# Swapping side chains on a minibinder for an Acinetobacter protein

The surface this binder covers is a patchwork of helices, strands and loops, where aromatic rings and prolines sit among charged side chains. It belongs to the target, a gamma-butyrobetaine hydroxylase-like domain-containing protein from Acinetobacter. None of these binders has been made or tested, so every structure and outcome is a computed prediction.

Target sequence: MQNEPNSIEFDPHSQMIQFIWSDDDLTLAFQPHQLRLHCPCAFCRAQRVRQPFFVVQEDITVKAINSQRYGVQICFSDGHDKGIFPWSYLKEIA

Starting binder, 63 residues: QDIFYLFYKEALNDPDVDVNIFEILFEEVKFDLEELKKTNPEMAKMYSKLEKKYKKKLKKLKQ

In silico complex, binder last:
Amino acid sequence: MQNEPNSIEFDPHSQMIQFIWSDDDLTLAFQPHQLRLHCPCAFCRAQRVRQPFFVVQEDITVKAINSQRYGVQICFSDGHDKGIFPWSYLKEIA
Amino acid sequence: QDIFYLFYKEALNDPDVDVNIFEILFEEVKFDLEELKKTNPEMAKMYSKLEKKYKKKLKKLKQ
Repeated sequence: MQNEPNSIEFDPHSQMIQFIWSDDDLTLAFQPHQLRLHCPCAFCRAQRVRQPFFVVQEDITVKAINSQRYGVQICFSDGHDKGIFPWSYLKEIA
Repeated sequence: QDIFYLFYKEALNDPDVDVNIFEILFEEVKFDLEELKKTNPEMAKMYSKLEKKYKKKLKKLKQ
């Protein structure tokens, strides 16, 4: 099922976000544009079907990271705050 | 893929869910339901039940 990482580390300089499951010896690392491109919200999922060549600015940044029991909200510099990423989804897009 | 259906159910069943996040997820459930009515009516039936439960829980969270 969905298991919360032991820690989430964010470096504001590099904008690297790391999700660490130390019990499983697993670390997933993402740049903000990778997460924005794969935003799992219902609207972005539908947009990717309708517009498969949609691109995200590579210089996009993360403004907030709000973890929940079953996933994490990531708010981006473009104002998009609808992305709540299930933990298992992060493993799929890695 | 059922990853999002399960995710929406886990948020529904979480007694500590943040109301602002739950509101976002409710809008997403409603959007997914309308898309599924067009593409997968059997899954739309599941989402319709889910949407009703989301509506009830949101009312309780806002009291």

Each candidate is built from, and compared with, the baseline, meaning the best design so far. Swaps always refer to the binder.

## Candidate 1

Problem: In the binder's first helix, I3 grazes target Q2, S88, Y89 and E92, and Y8 hydrogen-bonds to target R45. Is I3→V/Y8→D predicted to be harmful or helpful?

Solution: Very harmful, apparently. V3 packs against target P86, but D8 has no lasting contact. Despite its complementary charge, aspartate is probably too short to replace tyrosine as a partner for R45.

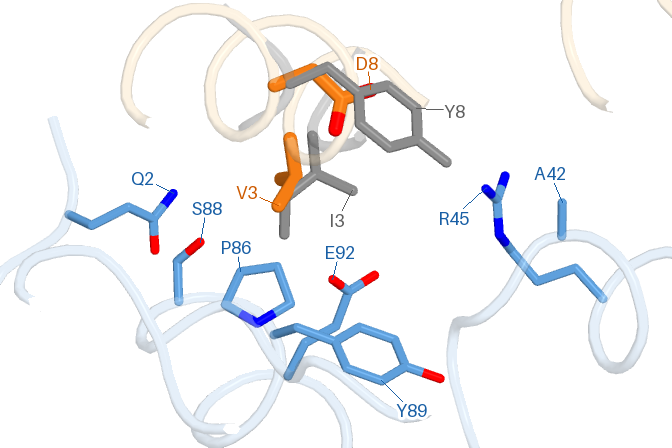
I3→V/Y8→D near target R45, P86 and Y89, with old side chains gray, new ones orange and target residues blue. Here and below, any dashes link polar atoms that lie close in one sampled model; a bond that most other predictions lack is treated as absent in the text.

## Candidate 2

Problem: K9, in the first helix, makes no steady contact. E28, in the second, rests on target C41 and A42 and hydrogen-bonds to the A42 backbone. Sort K9→M/E28→D by prediction: stronger binder, weaker binder, or no change.

Solution: Stronger binder, as modelled, and both swaps enter the baseline. M9 stays off the target, D28 keeps the glutamate's contacts, and binder I21 loses touch with target Q73. A shorter acid may make the same bond with less flexibility to give up, though either swap could be responsible.

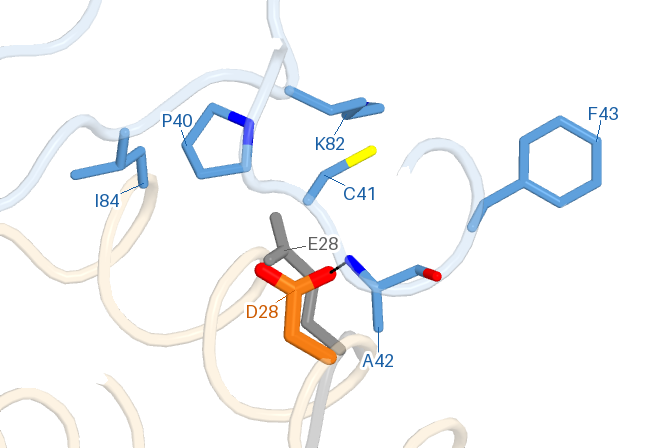
E28→D beside target C41, A42 and F43.

## Candidate 3

Problem: E10, in the first helix, packs on target Q2 and Y70 and hydrogen-bonds to the Q2 backbone. Loop residue D14 touches and hydrogen-bonds to Y70. Is E10→S/D14→V harmful or helpful to the modelled complex?

Solution: Severely harmful. The binder has no reliable predicted placement, so its contacts cannot be read. Removing both acids near target R69 and Y70 may unsettle that edge.

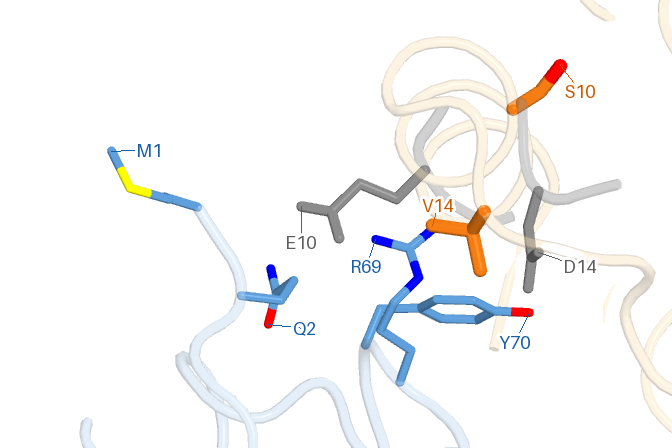
E10→S/D14→V overlaid on the baseline's pose, near target Q2, R69 and Y70.

## Candidate 4

Problem: E10 contacts target Q2 and Y70, while F31, in the second helix, lies on target A42, F43 and A46. Before ordering E10→L/F31→Y, should I expect better or worse binding than the baseline's?

Solution: Neither; predicted binding is about the same, and the baseline stands. L10 touches only Y70, and Y31 trades F43 for target R45. The hydrogen bond to Q2 seems dispensable.

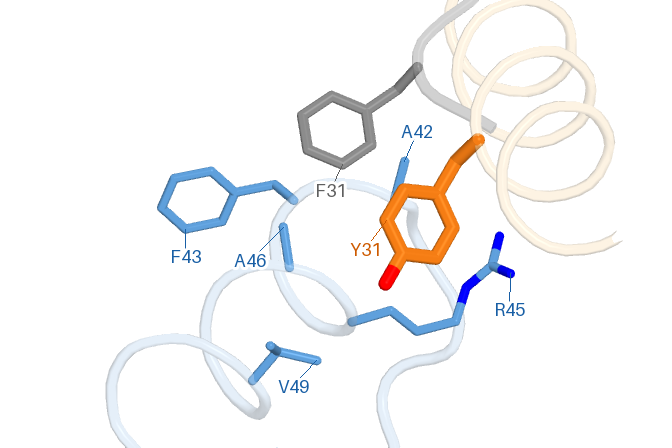
F31→Y against target A42, F43, R45 and A46.

## Candidate 5

Problem: I3 now packs on target P86, and D28 sits against target C41 and A42, bonding to the latter's backbone. Is I3→G/D28→S predicted to hold the target more firmly?

Solution: No, less firmly, the model suggests. G3 only brushes target S88, and S28 gives up its predecessor's contacts for a backbone hydrogen bond with target R45. Both positions lose packing, and glycine may also loosen the helix.

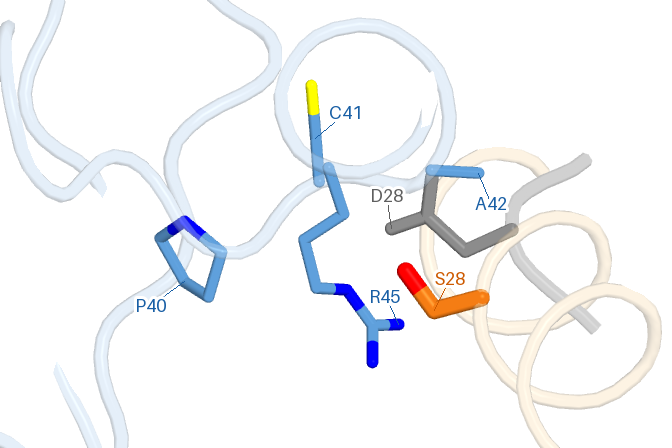
D28→S near target C41, A42 and R45.

## Candidate 6

Problem: Q1, at the binder's tip, has no steady contact, and I3 rests on target P86. Rate Q1→H/I3→M as positive, negative, or null for predicted affinity.

Solution: Null, most likely, so neither swap is kept. H1 skims target R45, and M3 reaches target S88 and Y89 instead of P86, perhaps an even exchange.

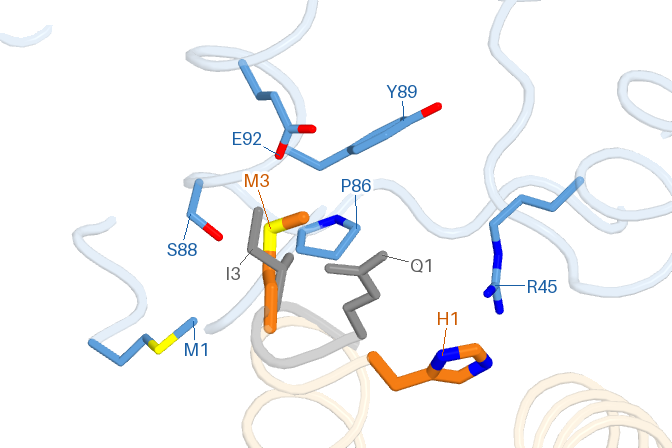
Q1→H/I3→M near target R45, P86, S88 and Y89.

## Candidate 7

Problem: E10 touches target Q2 and Y70, and loop residue D18 grazes target Q68. Is E10→Q/D18→L expected to be harmful or helpful?

Solution: Very harmful, apparently, with no trustworthy bound arrangement. Since candidate 4 tolerates losing the acid at position 10, suspicion falls on leucine in the loop, but the contacts offer no explanation.

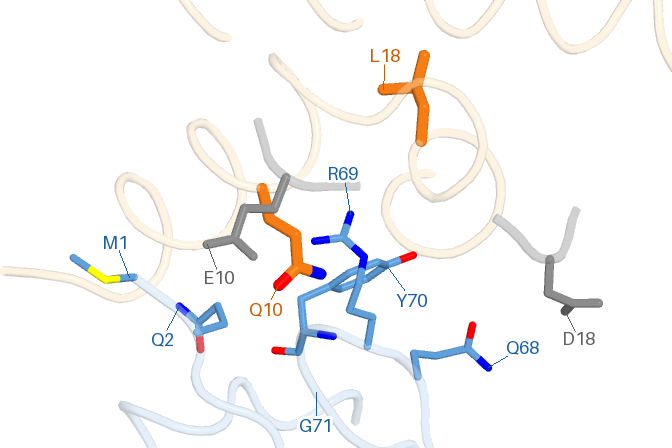
E10→Q/D18→L superimposed on the baseline's pose, near target Q2, Q68, R69 and Y70.

## Candidate 8

Problem: F4, in the first helix, nestles among target P40, R45, P86 and Y89. I24, in the second, packs on target K82 and I84. Sort F4→L/I24→V by prediction: stronger binder, weaker binder, or no change.

Solution: Weaker binder, as computed. V24 keeps its partners and binder I21 regains target Q73, but L4 reaches only R45. The likely cost is the flat ring, which suits packing against prolines and tyrosine.

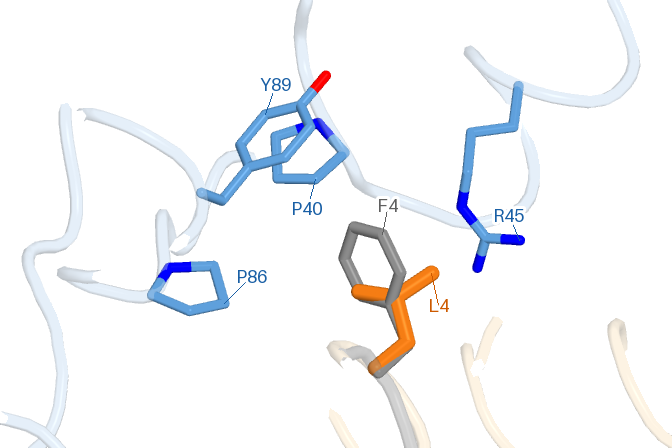
F4→L among target P40, R45, P86 and Y89.

## Candidate 9

Problem: F7, in the first helix, covers target Y70, I84 and P86, and E10 contacts target Q2 and Y70. Is F7→Y/E10→I harmful or helpful to the modelled complex?

Solution: Harmful. Y7 gains Q2 but leaves I84, and I10 keeps the packing without the hydrogen bond. Binder I21 also meets target Q73. A hydroxyl may sit poorly in the largely nonpolar site around position 7.

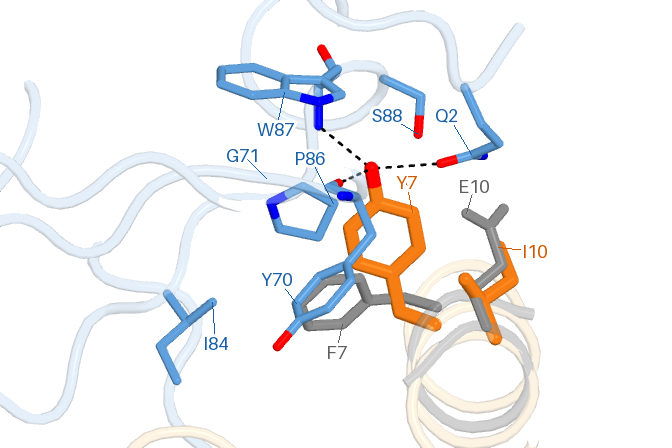
F7→Y/E10→I near target Q2, Y70, I84 and P86.

## Candidate 10

Problem: E10 contacts target Q2 and Y70, D28 contacts target C41 and A42, and D32, in the second helix, forms a salt bridge with target R45. Would an order of E10→K/D28→H/D32→E be expected to bind better or worse?

Solution: Worse; predicted binding drops. K10 hardly touches its partners. H28 spreads to target F43 and K82, bonding to the backbone of K82 instead of A42, and E32 keeps the bridge and adds A42. Binder V17 and I21 gain contacts too. Added packing evidently guarantees nothing, and the contacts leave the cause unclear.

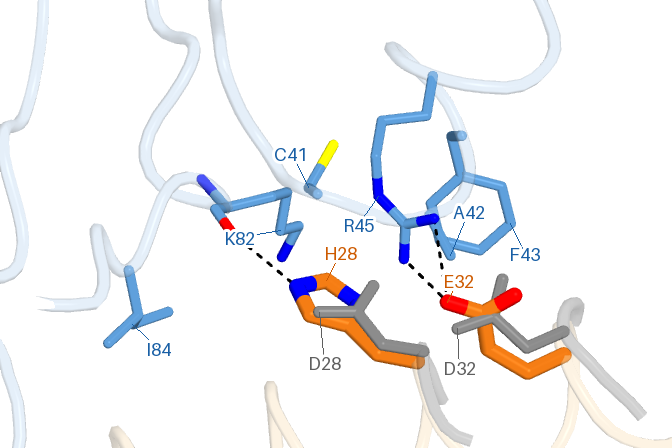
D28→H/D32→E beside target A42, F43, R45 and K82.

## Candidate 11

Problem: I3 touches target P86, F4 sits among target P40, R45, P86 and Y89, and I24 lies on target K82 and I84. Does I3→V/F4→Y/I24→R leave the target more firmly bound in the prediction?

Solution: No, far less firmly, as modelled. V3 merely brushes target S88, and Y4 retains only R45. R24 keeps its packing and forms a salt bridge with target D81, but brings positive charge close to K82. Lost packing and repulsion plausibly outweigh the bridge.

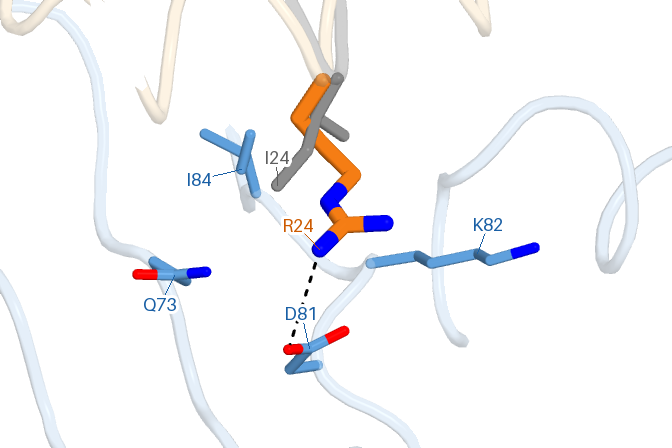
I24→R near target D81, K82 and I84.

## Candidate 12

Problem: I3 rests on target P86, E10 contacts target Q2 and Y70, and D14 hydrogen-bonds to Y70. Rate I3→M/E10→A/D14→E as positive, negative, or null for predicted affinity.

Solution: Positive, most likely, and all three swaps join the baseline. M3 packs on target S88 and Y89, A10 just grazes Y70, and binder I21 regains target Q73. E14 lies along target R69 and Y70, with a salt bridge to R69. Glutamate's reach and alanine's liking for helices may both help.

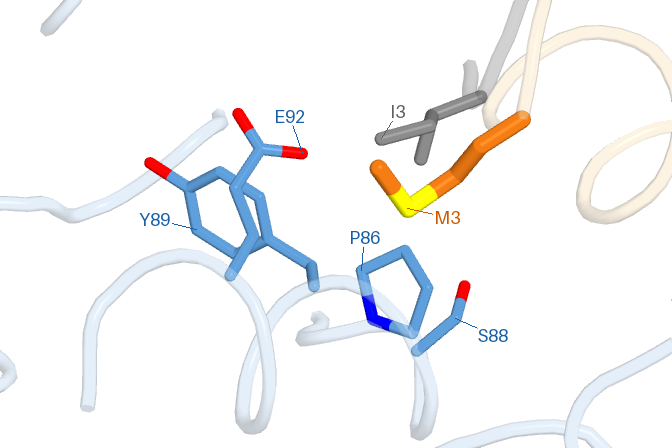
I3→M near target P86, S88 and Y89.

## Candidate 13

Problem: In the second helix, I21 packs on target Q68, Y70, Q73 and I84, and L25 also touches I84. Is I21→Y/L25→T predicted to be harmful or helpful?

Solution: Very harmful, apparently, and the model finds no convincing placement. Tyrosine may crowd the target's strands, while threonine offers I84 less nonpolar surface.

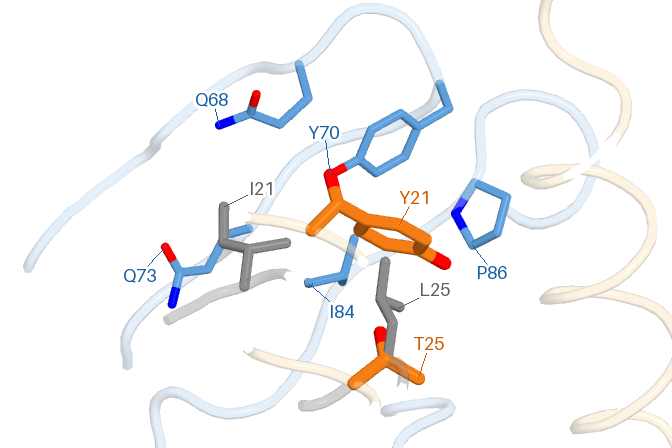
I21→Y/L25→T near target Q68, Y70, Q73 and I84.

## Candidate 14

Problem: M3 lies on target S88 and Y89, and E14 packs on target R69 and Y70, pairing with the arginine's charge. Sort M3→F/E14→D by prediction: stronger binder, weaker binder, or no change.

Solution: Weaker binder, as computed. F3 shifts to Y89 and target E92. D14 keeps the salt bridge and Y70 but no longer packs on R69. Either the rigid ring or the shorter acid could be the cause.

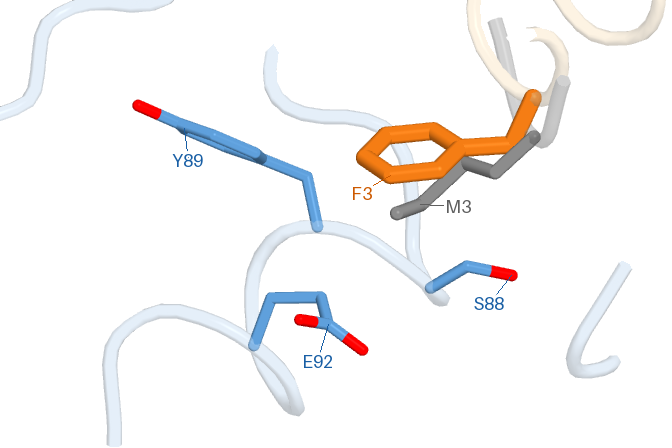
M3→F beside target S88, Y89 and E92.

## Candidate 15

Problem: F4 packs on target P40, P86 and Y89, Y8 hydrogen-bonds to target R45, and E14 contacts target R69 and Y70. Is F4→Q/Y8→E/E14→D harmful or helpful to the modelled complex?

Solution: Severely harmful. Q4 only skims P40 and R45, E8 finds no stable partner, and D14 keeps the salt bridge with less packing. Losing both aromatics is the likeliest cause, and again an acid at position 8 fails to engage R45.

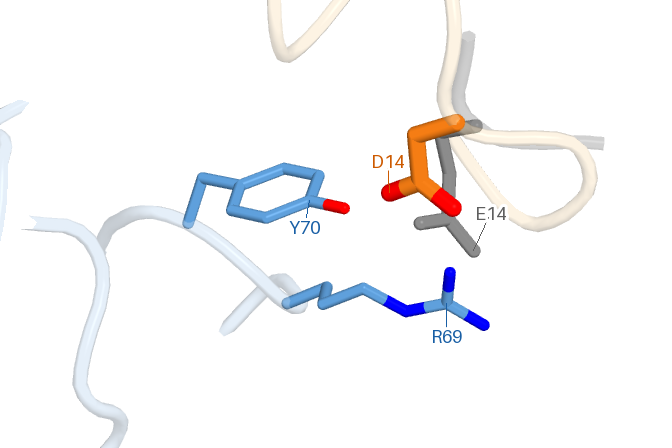
E14→D beside target R69 and Y70.

## Candidate 16

Problem: L6, in the first helix, packs on target M1, and loop residue V17 grazes target Y70. If I order L6→D/V17→P, should I expect better or worse binding?

Solution: Better; predicted binding improves, and both swaps pass into the baseline. Neither new residue holds a contact, although binder L25 now reaches Y70. The effect may be indirect, with proline stiffening the loop between the helices.

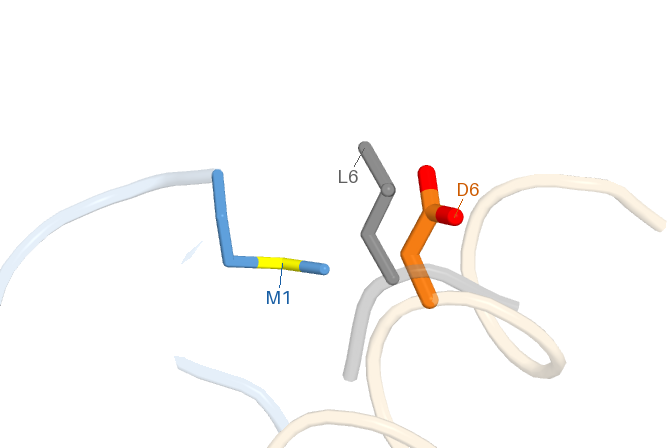
L6→D near target M1.

## Candidate 17

Problem: M3 touches target S88 and Y89, F7 covers target Y70, I84 and P86, and D32 pairs with target R45. Is M3→E/F7→Y/D32→S predicted to grip the target more firmly?

Solution: No, less firmly, the model suggests. Y7 keeps its packing and adds a hydrogen bond to the I84 backbone. However, E3 sits near the like charge of target E92, S32 loses the salt bridge, and binder F4 slips off P86. These costs probably outweigh the new bond.

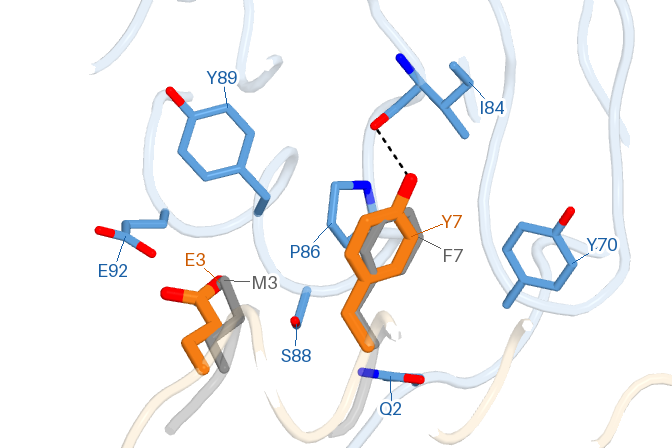
M3→E/F7→Y near target I84, P86, Y89 and E92.

## Candidate 18

Problem: A11, in the first helix, packs on target Y70, and D32 forms its salt bridge with target R45. Rate A11→K/D32→W as positive, negative, or null for predicted affinity.

Solution: Strongly negative, most likely. K11 hydrogen-bonds to target Q68, and W32 lies against R45 with no charge to pair. Binder A10 gains Y70, but E14 and L25 lose it, and Y8 loses its bond to R45. The larger side chains seem to disturb their neighbors.

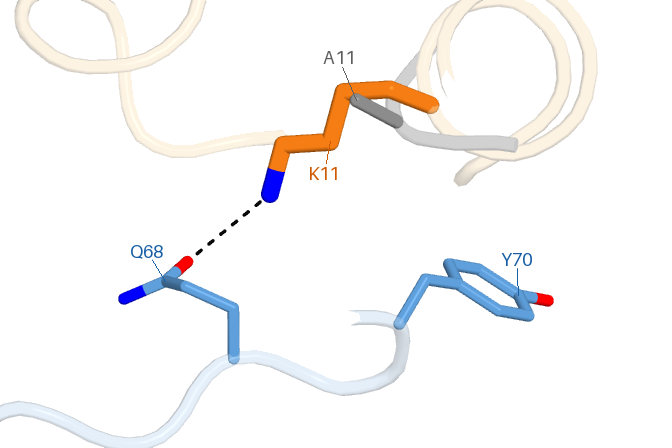
A11→K near target Q68 and Y70.

## Candidate 19

Problem: I21 packs on target Q68, Q73 and I84, and F31 on target A42, F43 and A46. Is I21→M/F31→L expected to be harmful or helpful?

Solution: Neither, apparently, so the baseline stands. M21 adds target Y70, while L31 keeps only A42. Both sites may be forgiving, or a gain may offset a loss.

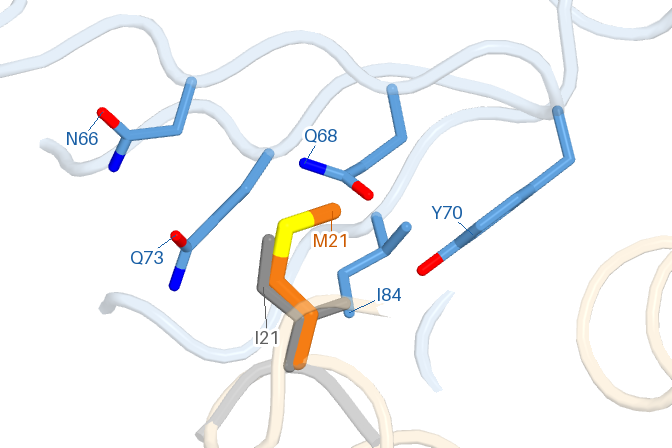
I21→M against target Q68, Y70, Q73 and I84.

## What the target wants

The best design is candidate 16, predicted to be far better than the start, with a confidently modelled interface. It carries I3→M/L6→D/K9→M/E10→A/D14→E/V17→P/E28→D.

Final sequence: QDMFYDFYMAALNEPDPDVNIFEILFEDVKFDLEELKKTNPEMAKMYSKLEKKYKKKLKKLKQ

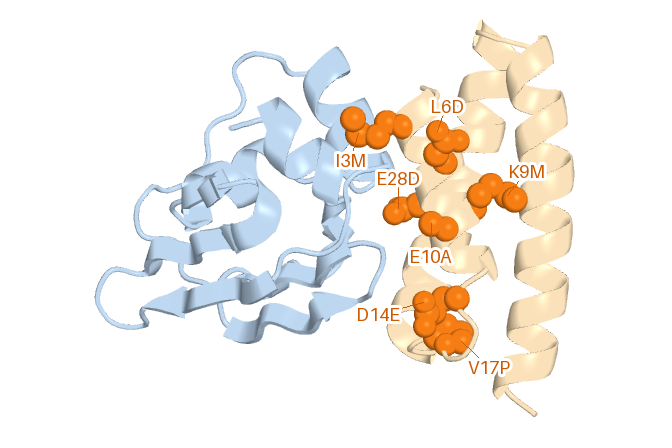
The final complex, with the target pale blue, the binder pale orange and side chains that differ from the start as orange spheres.

Because the swaps come in groups, individual preferences are inferences. The predictions favor a nonpolar center: phenylalanine at binder position 4 against target P40, R45, P86 and Y89, and phenylalanine at 7 against target Y70, I84 and P86. Aliphatic side chains at 21, 24 and 25 surround target I84, and a small alanine at 11 meets Y70. Methionine suits position 3, while 31 appears to accept phenylalanine, tyrosine or leucine.

Among polar contacts, they favor tyrosine at 8 and aspartate at 32 for target R45, and aspartate at 28 for the target's A42 backbone. Glutamate is favored at 14, though the final model shows it packing on Y70 without the earlier salt bridge to R69.

The predictions argue against replacing the aromatics at 4, 7 and 8, adding bulk at 11 or 32, and placing like charges beside target K82 or E92.